# Designing an antibody Fv against the tail completion protein gp17

The target was gp17, a phage tail completion protein from Pseudomonadota, and the sequence used may represent one domain of it.

Target sequence: METALRALLASSPAVSALISDTRLQINWGVHPQGVALPALVLNVISDRDNSLHMQGTGGLWQGRVQIDCYGAVYADALALADAAIALLHGHRAAPFALILMDARRDHHDTGAADRPYRIGLDFIINYRRA

The site was largely helical and rich in small side chains. One stretch ran from A10 to R23 and included a short loop at I19 to D21. Beside it, a second helix presented D76, A79, D82, A83 and A86.

The binder was an antibody Fv with a heavy chain (HC) and a light chain (LC).

Starting design: VH: EVQLLESGGGLVQPGGSLRLSCAASGITFEDGSFEYWVRQAPGKGLEWIGSIFLEDGPTTYYADSAKGRFTISRDNSKNTLYLQMNSLRAEDTAVYYCARGLGKTKLYMRLWGQGTLVTVSS VL: DIQMTQSPSSLSASVGDRVTITCQASESVFANLLAWYQQKPGKAPKLLIYRASNLQSGVPSRFSGSGSGTDFTLTISSLQPEDFATYYCQQLYVLYDVEYTFGGGTKVEIK

Backbone model:
Amino acid sequence: METALRALLASSPAVSALISDTRLQINWGVHPQGVALPALVLNVISDRDNSLHMQGTGGLWQGRVQIDCYGAVYADALALADAAIALLHGHRAAPFALILMDARRDHHDTGAADRPYRIGLDFIINYRRA
Amino acid sequence: EVQLLESGGGLVQPGGSLRLSCAASGITFEDGSFEYWVRQAPGKGLEWIGSIFLEDGPTTYYADSAKGRFTISRDNSKNTLYLQMNSLRAEDTAVYYCARGLGKTKLYMRLWGQGTLVTVSS
Amino acid sequence: DIQMTQSPSSLSASVGDRVTITCQASESVFANLLAWYQQKPGKAPKLLIYRASNLQSGVPSRFSGSGSGTDFTLTISSLQPEDFATYYCQQLYVLYDVEYTFGGGTKVEIK
Repeated sequence: METALRALLASSPAVSALISDTRLQINWGVHPQGVALPALVLNVISDRDNSLHMQGTGGLWQGRVQIDCYGAVYADALALADAAIALLHGHRAAPFALILMDARRDHHDTGAADRPYRIGLDFIINYRRA
Repeated sequence: EVQLLESGGGLVQPGGSLRLSCAASGITFEDGSFEYWVRQAPGKGLEWIGSIFLEDGPTTYYADSAKGRFTISRDNSKNTLYLQMNSLRAEDTAVYYCARGLGKTKLYMRLWGQGTLVTVSS
Repeated sequence: DIQMTQSPSSLSASVGDRVTITCQASESVFANLLAWYQQKPGKAPKLLIYRASNLQSGVPSRFSGSGSGTDFTLTISSLQPEDFATYYCQQLYVLYDVEYTFGGGTKVEIK
């Protein structure tokens, strides 16, 4: 799930328009010290085997992933959020059975050096685990 | 020196086909490459034809004027971009450019070839 | 589909003049993804400005871009002999689909 989701974001033309180095600026866990903005940070909130509710189906999992969209200016955080929603909401391609946006939170930071603007997005990720 | 060089232009009859090539030197076509085809009719403005993005595998996009008739492909082993044009019409007469994005300008047409003329006439 | 209206279609100016070229999109341009290109006769276009206001490396500082949403401007603060060319804006739509649209061009000629 994690590798495929990051790769999907990194391959998006809209994300690539906003992020100069997707290898450094799209990260699981934390935004690395000294790495430029705009940036995406992904965190697994929950991940469970959902196939137990569907008799005769195995390996279907459901994750909840928070994607934080950071920008030095609010417009950049907003554009990243729009790009992530456009890419991920309704997405259906292996290994993903269906991705849906569930929630958005604006954190109203000022974009100061230690307080970048942040928009948090929650996605429900239905995927097959090998 | 980084260069793009188009070839394969010429005279073709309406309904015909033609394949354009864009050879790169000084750089390689590989992962993270974004390439474009643009045409310009004599005395007219620029028109985007299509793009090939290879961030995670080849994805192609086409202008409405090209959909169903033109196909963009790339052969990384030959370091060459292609435009296959089918069902050509008189309005396809133009100079055809290949272009590539670089770094911060990867979604923009930073590096251009010199162009190759395609003439569609009876 | 997004239409780009570029004005004027041509202009005449003298060396040293301030030149302003406008570009209007039929709908708001995502993330100000708009480029300006210069093209001289018989040559390929050259990228001047990306993302509405960012000057490309190697482009003289007399060139500047501004604007947002639907209205964008290229300014040449003091026209030089080498600046007589045709200028094109281009929007980059990459959100749900990919569509690149050029404006019709503005020819800048010697007065």

Residues are numbered sequentially along each chain rather than by an antibody scheme, and those without an HC or LC label belong to the target. Every structure here, and every gain, loss or tie, was computed rather than measured.

In the starting model, HC F34, F53, E55, K104, K106 and L107 lay along the stretch from S11 to S20, where LC L33, V94 and V98 joined them. LC F30, L95 and Y96 rested on the second helix, and LC R51 formed a salt bridge with D76. Each candidate was made from the best design so far, called the template, and compared with it.

## The light-chain loops and the second helix

The first candidate combined HC K104->R with LC L95->A and was predicted to diminish binding sharply. HC K104 had packed against S20, and LC L95 against A83 and A86. The candidate could not be placed on the target with confidence. Arginine keeps lysine's charge, whereas alanine removes most of leucine's nonpolar surface, so lost packing was a plausible cause, although neither edit was tested alone.

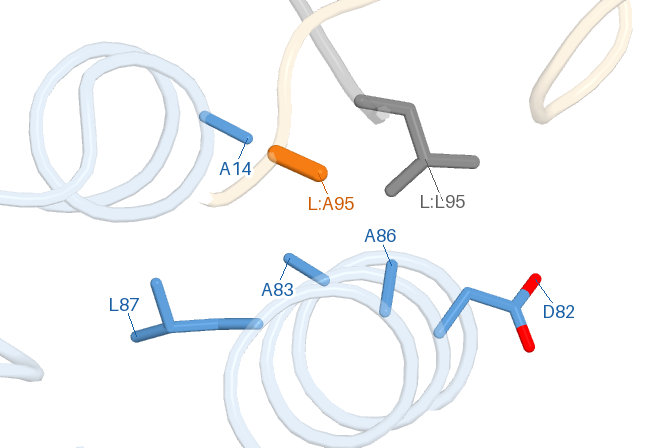
LC L95->A near target A83 and A86, with the old side chain in gray, the new one in orange and target residues in blue. Each close-up shows one of several predicted models, with close polar atoms joined by dashes; the text follows the consensus of the predictions, so the two can differ.

LC E99->T, in CDR-L3, was expected to help, and this candidate became the template. Neither glutamate nor threonine made steady contact with the target. The edit removed a negative charge, but the contacts did not explain the gain.

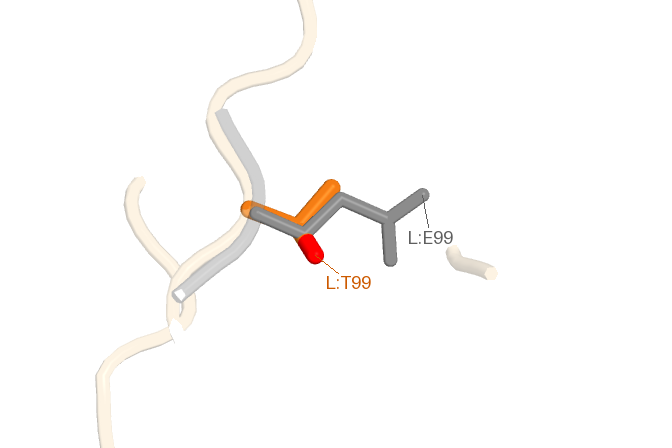
LC E99->T, with no target residue close enough to be drawn.

The calculation strongly disfavored LC F30->V. The CDR-L1 phenylalanine had packed on A79, and with valine there was no reliable pose. An alanine on a helix leaves room for a broad ring to lie close, and short, branched valine probably could not cover the same surface.

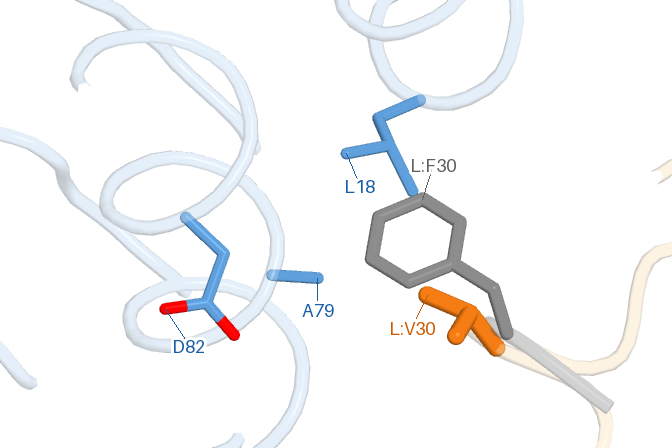
LC F30->V laid onto the earlier design's pose, near target L18, A79 and D82.

## The heavy-chain loops and the rim of the site

HC L54->Q left predicted binding essentially unchanged, and the template was retained. Neither side chain at this CDR-H2 position touched the target steadily, which may explain why a polar replacement was tolerated. Elsewhere, HC K106 gained a hydrogen bond to the backbone of I19, while LC L95 lost its contact with A83.

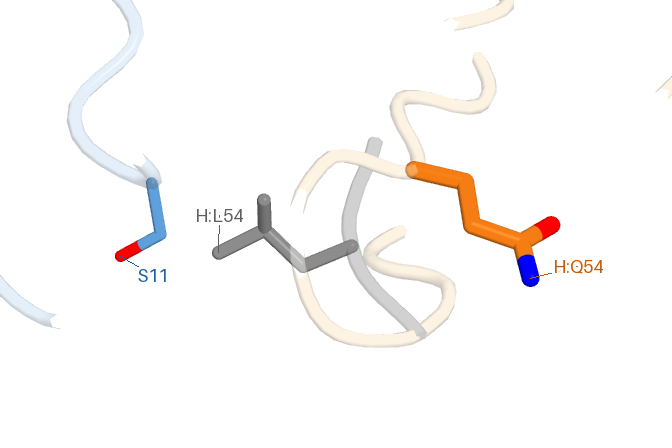
HC L54->Q near target S11.

Pairing LC A31->F with LC R51->F was expected to hurt badly. LC A31 had only grazed L18 and A79, while LC R51 had paired with D76. No dependable pose emerged. Phenylalanine cannot form that salt bridge, and a ring in place of the small alanine may also have crowded the interface.

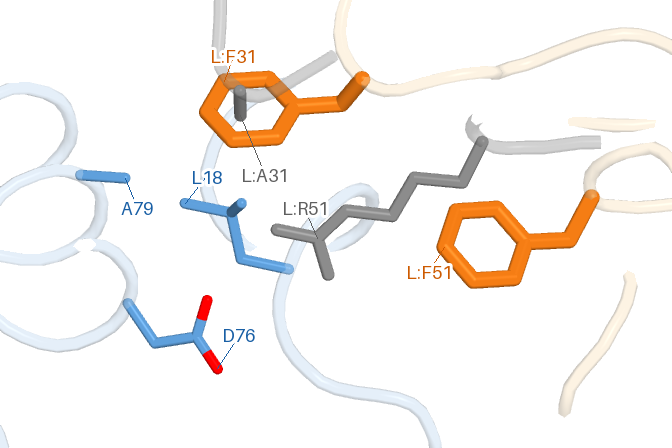
LC A31->F and LC R51->F near target L18, D76 and A79.

A candidate carrying HC K106->R, LC Y96->G and LC T99->W was disfavored by the calculation. HC R106 packed on S16 as lysine had, and LC position 99 still made no steady contact. The visible loss was at A86, which the tyrosine had covered and glycine did not. That loss, or the flexibility glycine adds to a loop, may have contributed.

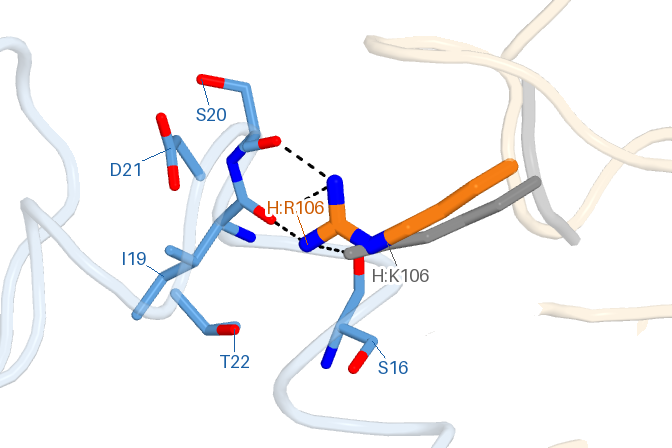
HC K106->R near target S16, I19 and S20.

Together, HC G57->D, HC L107->I and LC T99->E were predicted to boost binding, and all three entered the template. HC L107 had packed on S16 and A17 in the previous template, whereas isoleucine packed on A17 alone. The other two positions had no steady contacts before or after, so the contacts offered no clear reason for the gain. The return of LC E99 showed that the earlier threonine was dispensable in this combination.

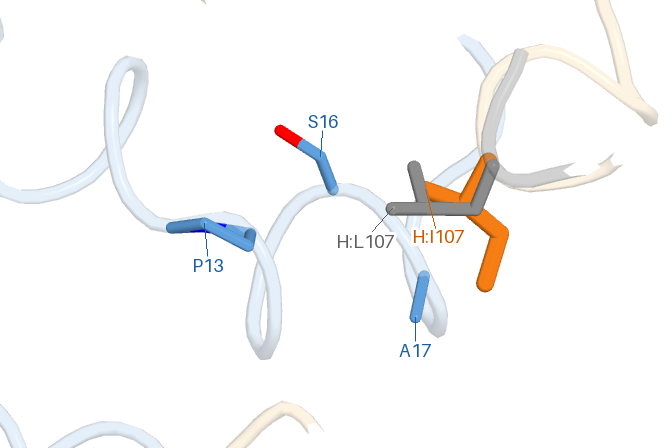
HC L107->I near target P13, S16 and A17.

The combination of HC D57->N, HC R110->K and LC Y96->R came out neutral in the calculation and was not adopted. Neither HC position engaged the target steadily. LC R96 still packed on A86, presumably through the nonpolar part of its long side chain. Elsewhere, HC D31 gained a salt bridge with R23, and HC F53 gained contacts with S12 and S16, while HC F34 lost S16.

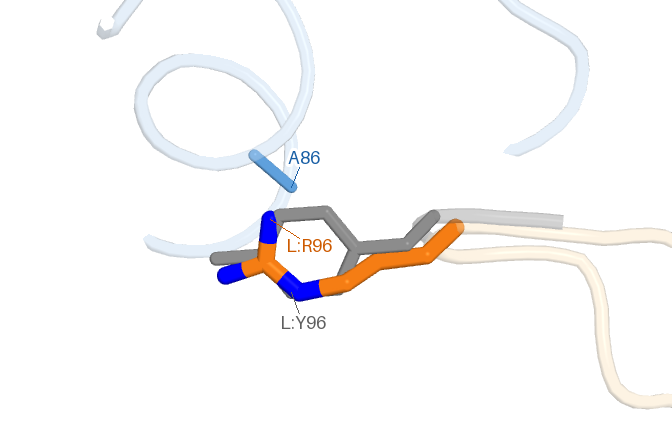
LC Y96->R near target A86.

## The light-chain footprint on both helices

HC G103->S, LC A31->T and LC Y96->T were jointly predicted to diminish binding by a wide margin. HC position 103 remained at the fringe of S20. LC T31 packed on L18 and A79, which alanine had merely brushed, while LC T96 scarcely reached A86. Closer contact at LC position 31 therefore did not ensure a better design. Crowding there, reduced cover of A86 or the loss of a flexible CDR-H3 glycine could each have mattered.

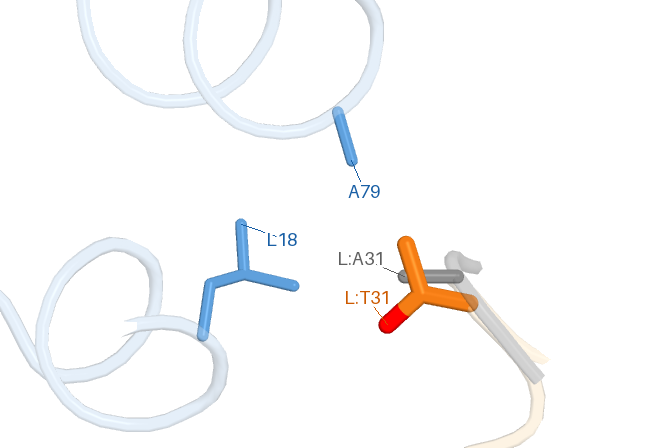
LC A31->T near target L18 and A79.

The next candidate, with HC I107->L, LC L33->D and LC V94->M, was heavily disfavored. HC I107 and LC L33 had both packed on A17, and LC V94 on P13 and A14. The modelled pose was now too uncertain to interpret. Leucine had served at HC position 107 before, so the LC edits were likelier causes. Aspartate brought a charge to a nonpolar patch, and methionine may have been too long for valine's place.

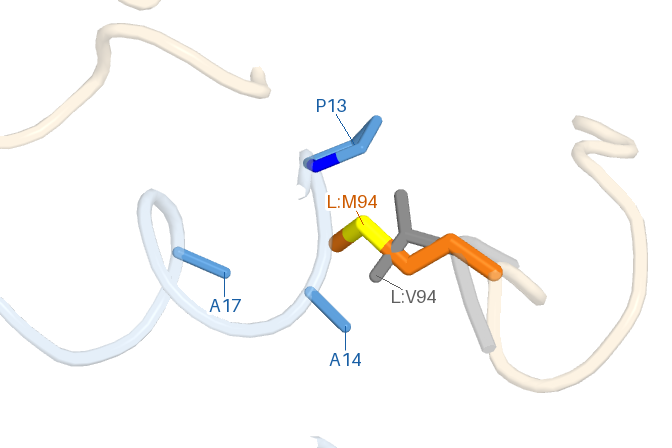
LC V94->M near target P13, A14 and A17.

For LC R51->F with LC L95->I, the calculation predicted a large drop in binding, again without a trustworthy pose. Phenylalanine removed the charge that had paired with D76. Isoleucine kept leucine's size but branches nearer the backbone, which may have fitted A83 and A86 less well. The two effects could not be separated.

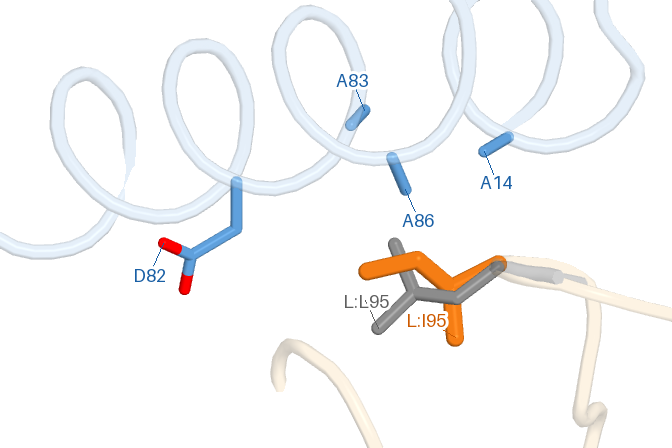
LC L95->I near target A83 and A86.

HC F53->V, LC F30->M and LC A31->N were expected to hurt severely in combination. The rings of HC F53 and LC F30 had covered P13 and A79, respectively, and LC A31 had lain lightly against L18 and A79. The candidate had no well-defined position on the target. Losing two flat packing surfaces and placing a polar amide beside L18 were both plausible causes.

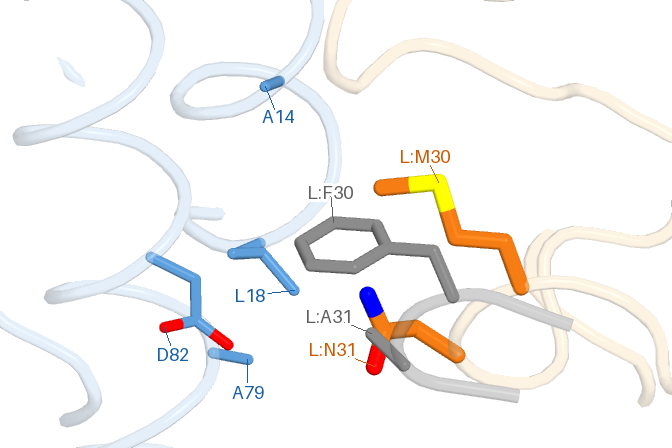
LC F30->M and LC A31->N near target L18 and A79.

Combining HC F53->V, LC R51->K and LC Y96->R was predicted to diminish binding. HC V53 lost the packing on P13 and only skimmed S11. LC K51 kept the positive charge but hardly met D76, suggesting that arginine's reach and geometry mattered. LC R96 this time made only glancing contact with A86, and the unedited LC F30 lost its packing on A79.

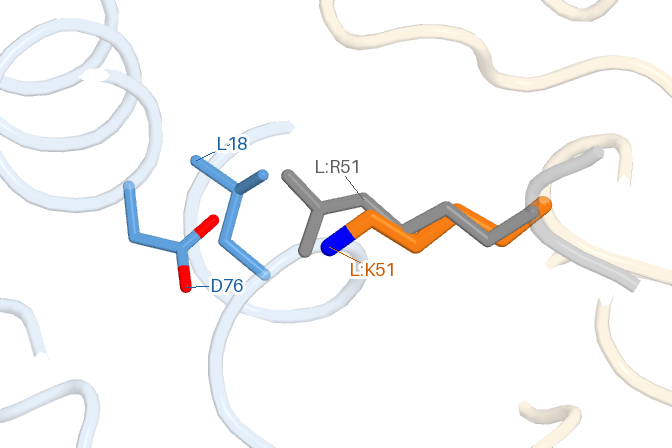
LC R51->K near target L18 and D76.

## CDR-H1 and CDR-H2 along the A10–R23 stretch

The calculation disfavored a candidate with HC F34->W, HC L54->V and LC F30->I. HC W34 kept phenylalanine's contacts with P13 and S16, added S11 and S12, and formed a hydrogen bond to S16. HC position 54 still had no steady contact.

The pose shifted, however. HC F53 moved from P13 to A10 and S11, and HC E55 formed a salt bridge with R6. LC I30 lacked the packing on A79 and only brushed A86, while LC L95 lost both A83 and A86. The new HC contacts apparently did not make up for the loss of the second helix.

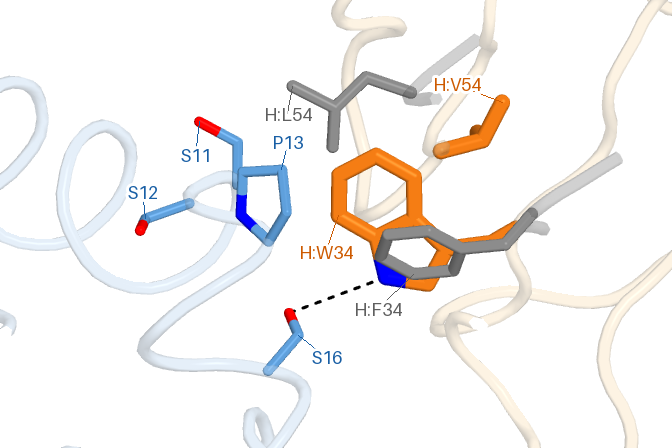
HC F34->W and HC L54->V near target S11, S12, P13 and S16.

HC D31->Y with HC E55->T was favored by the calculation and became the template. Neither acidic residue had made steady contact in the preceding template. HC Y31 now packed on R23, a reasonable pairing because aromatic rings can lie against arginine, while HC T55 lightly touched S11. The backbone of HC G32 gained a hydrogen bond to S16, and HC F53 added S11 and S12, although HC F34 lost S16. This broader fit may explain the gain, but neither edit could be credited alone.

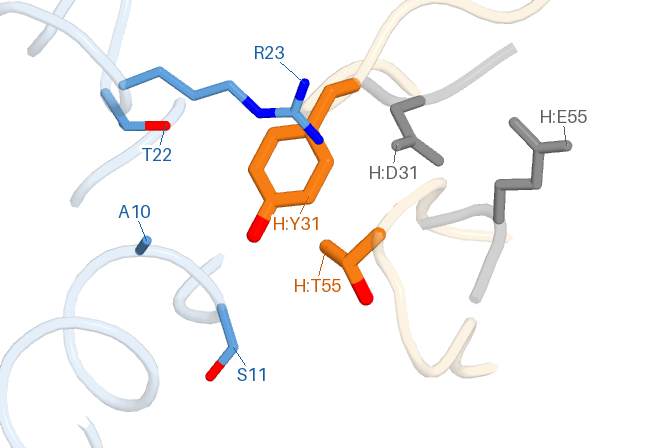
HC D31->Y and HC E55->T near target S11 and R23, with the old binder laid onto the new pose.

## The complete interface

That candidate was the best overall. It was predicted to bind far better than the starting design, with moderate confidence in the modelled interface. It carried HC D31->Y, HC E55->T, HC G57->D and HC L107->I, while its light chain had returned to the starting sequence.

Final design: VH: EVQLLESGGGLVQPGGSLRLSCAASGITFEYGSFEYWVRQAPGKGLEWIGSIFLTDDPTTYYADSAKGRFTISRDNSKNTLYLQMNSLRAEDTAVYYCARGLGKTKIYMRLWGQGTLVTVSS VL: DIQMTQSPSSLSASVGDRVTITCQASESVFANLLAWYQQKPGKAPKLLIYRASNLQSGVPSRFSGSGSGTDFTLTISSLQPEDFATYYCQQLYVLYDVEYTFGGGTKVEIK

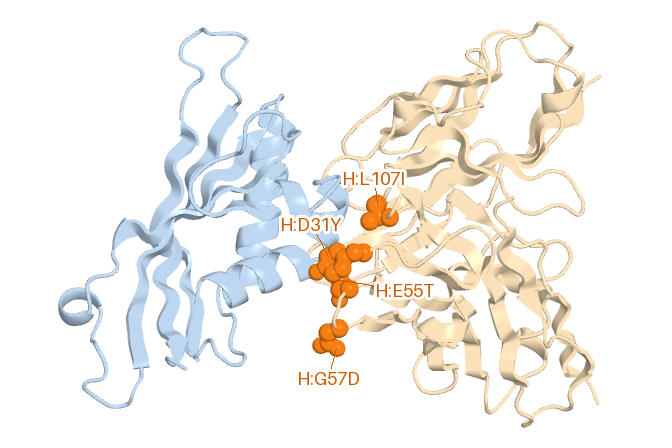
The whole final complex, with the target in pale blue, the binder in pale orange and side chains that differ from the start as orange spheres.

The predictions favored a binder that covered both helices with well-fitted, mostly nonpolar side chains. On the second helix, that meant an aromatic ring at LC F30 against A79 and L18, leucine at LC L95 against A83 and A86, and arginine at LC R51 to pair with D76. LC Y96 also covered A86, where a long arginine was tolerated in one combination. Of these positions, only LC F30 was tested alone.

Along the other stretch, the favored design placed the rings of HC F34 and F53 on P13, LC V94 and V98 around P13 and A14, and LC L33 and HC I107 on A17. HC Y31 lay against R23. Hydrogen bonds came from the HC G32 backbone to S16, from the LC V94 backbone to A14, and from HC K106 to S16 and the backbone of I19 and S20.

The predictions argued most directly against replacing the ring of LC F30 with a short side chain. With the caution due to grouped edits, they also argued against enlarging LC A31, replacing LC R51 or L95, shortening LC Y96 or HC F53, putting a charge against A17, and gaining contacts on one helix at the expense of the other.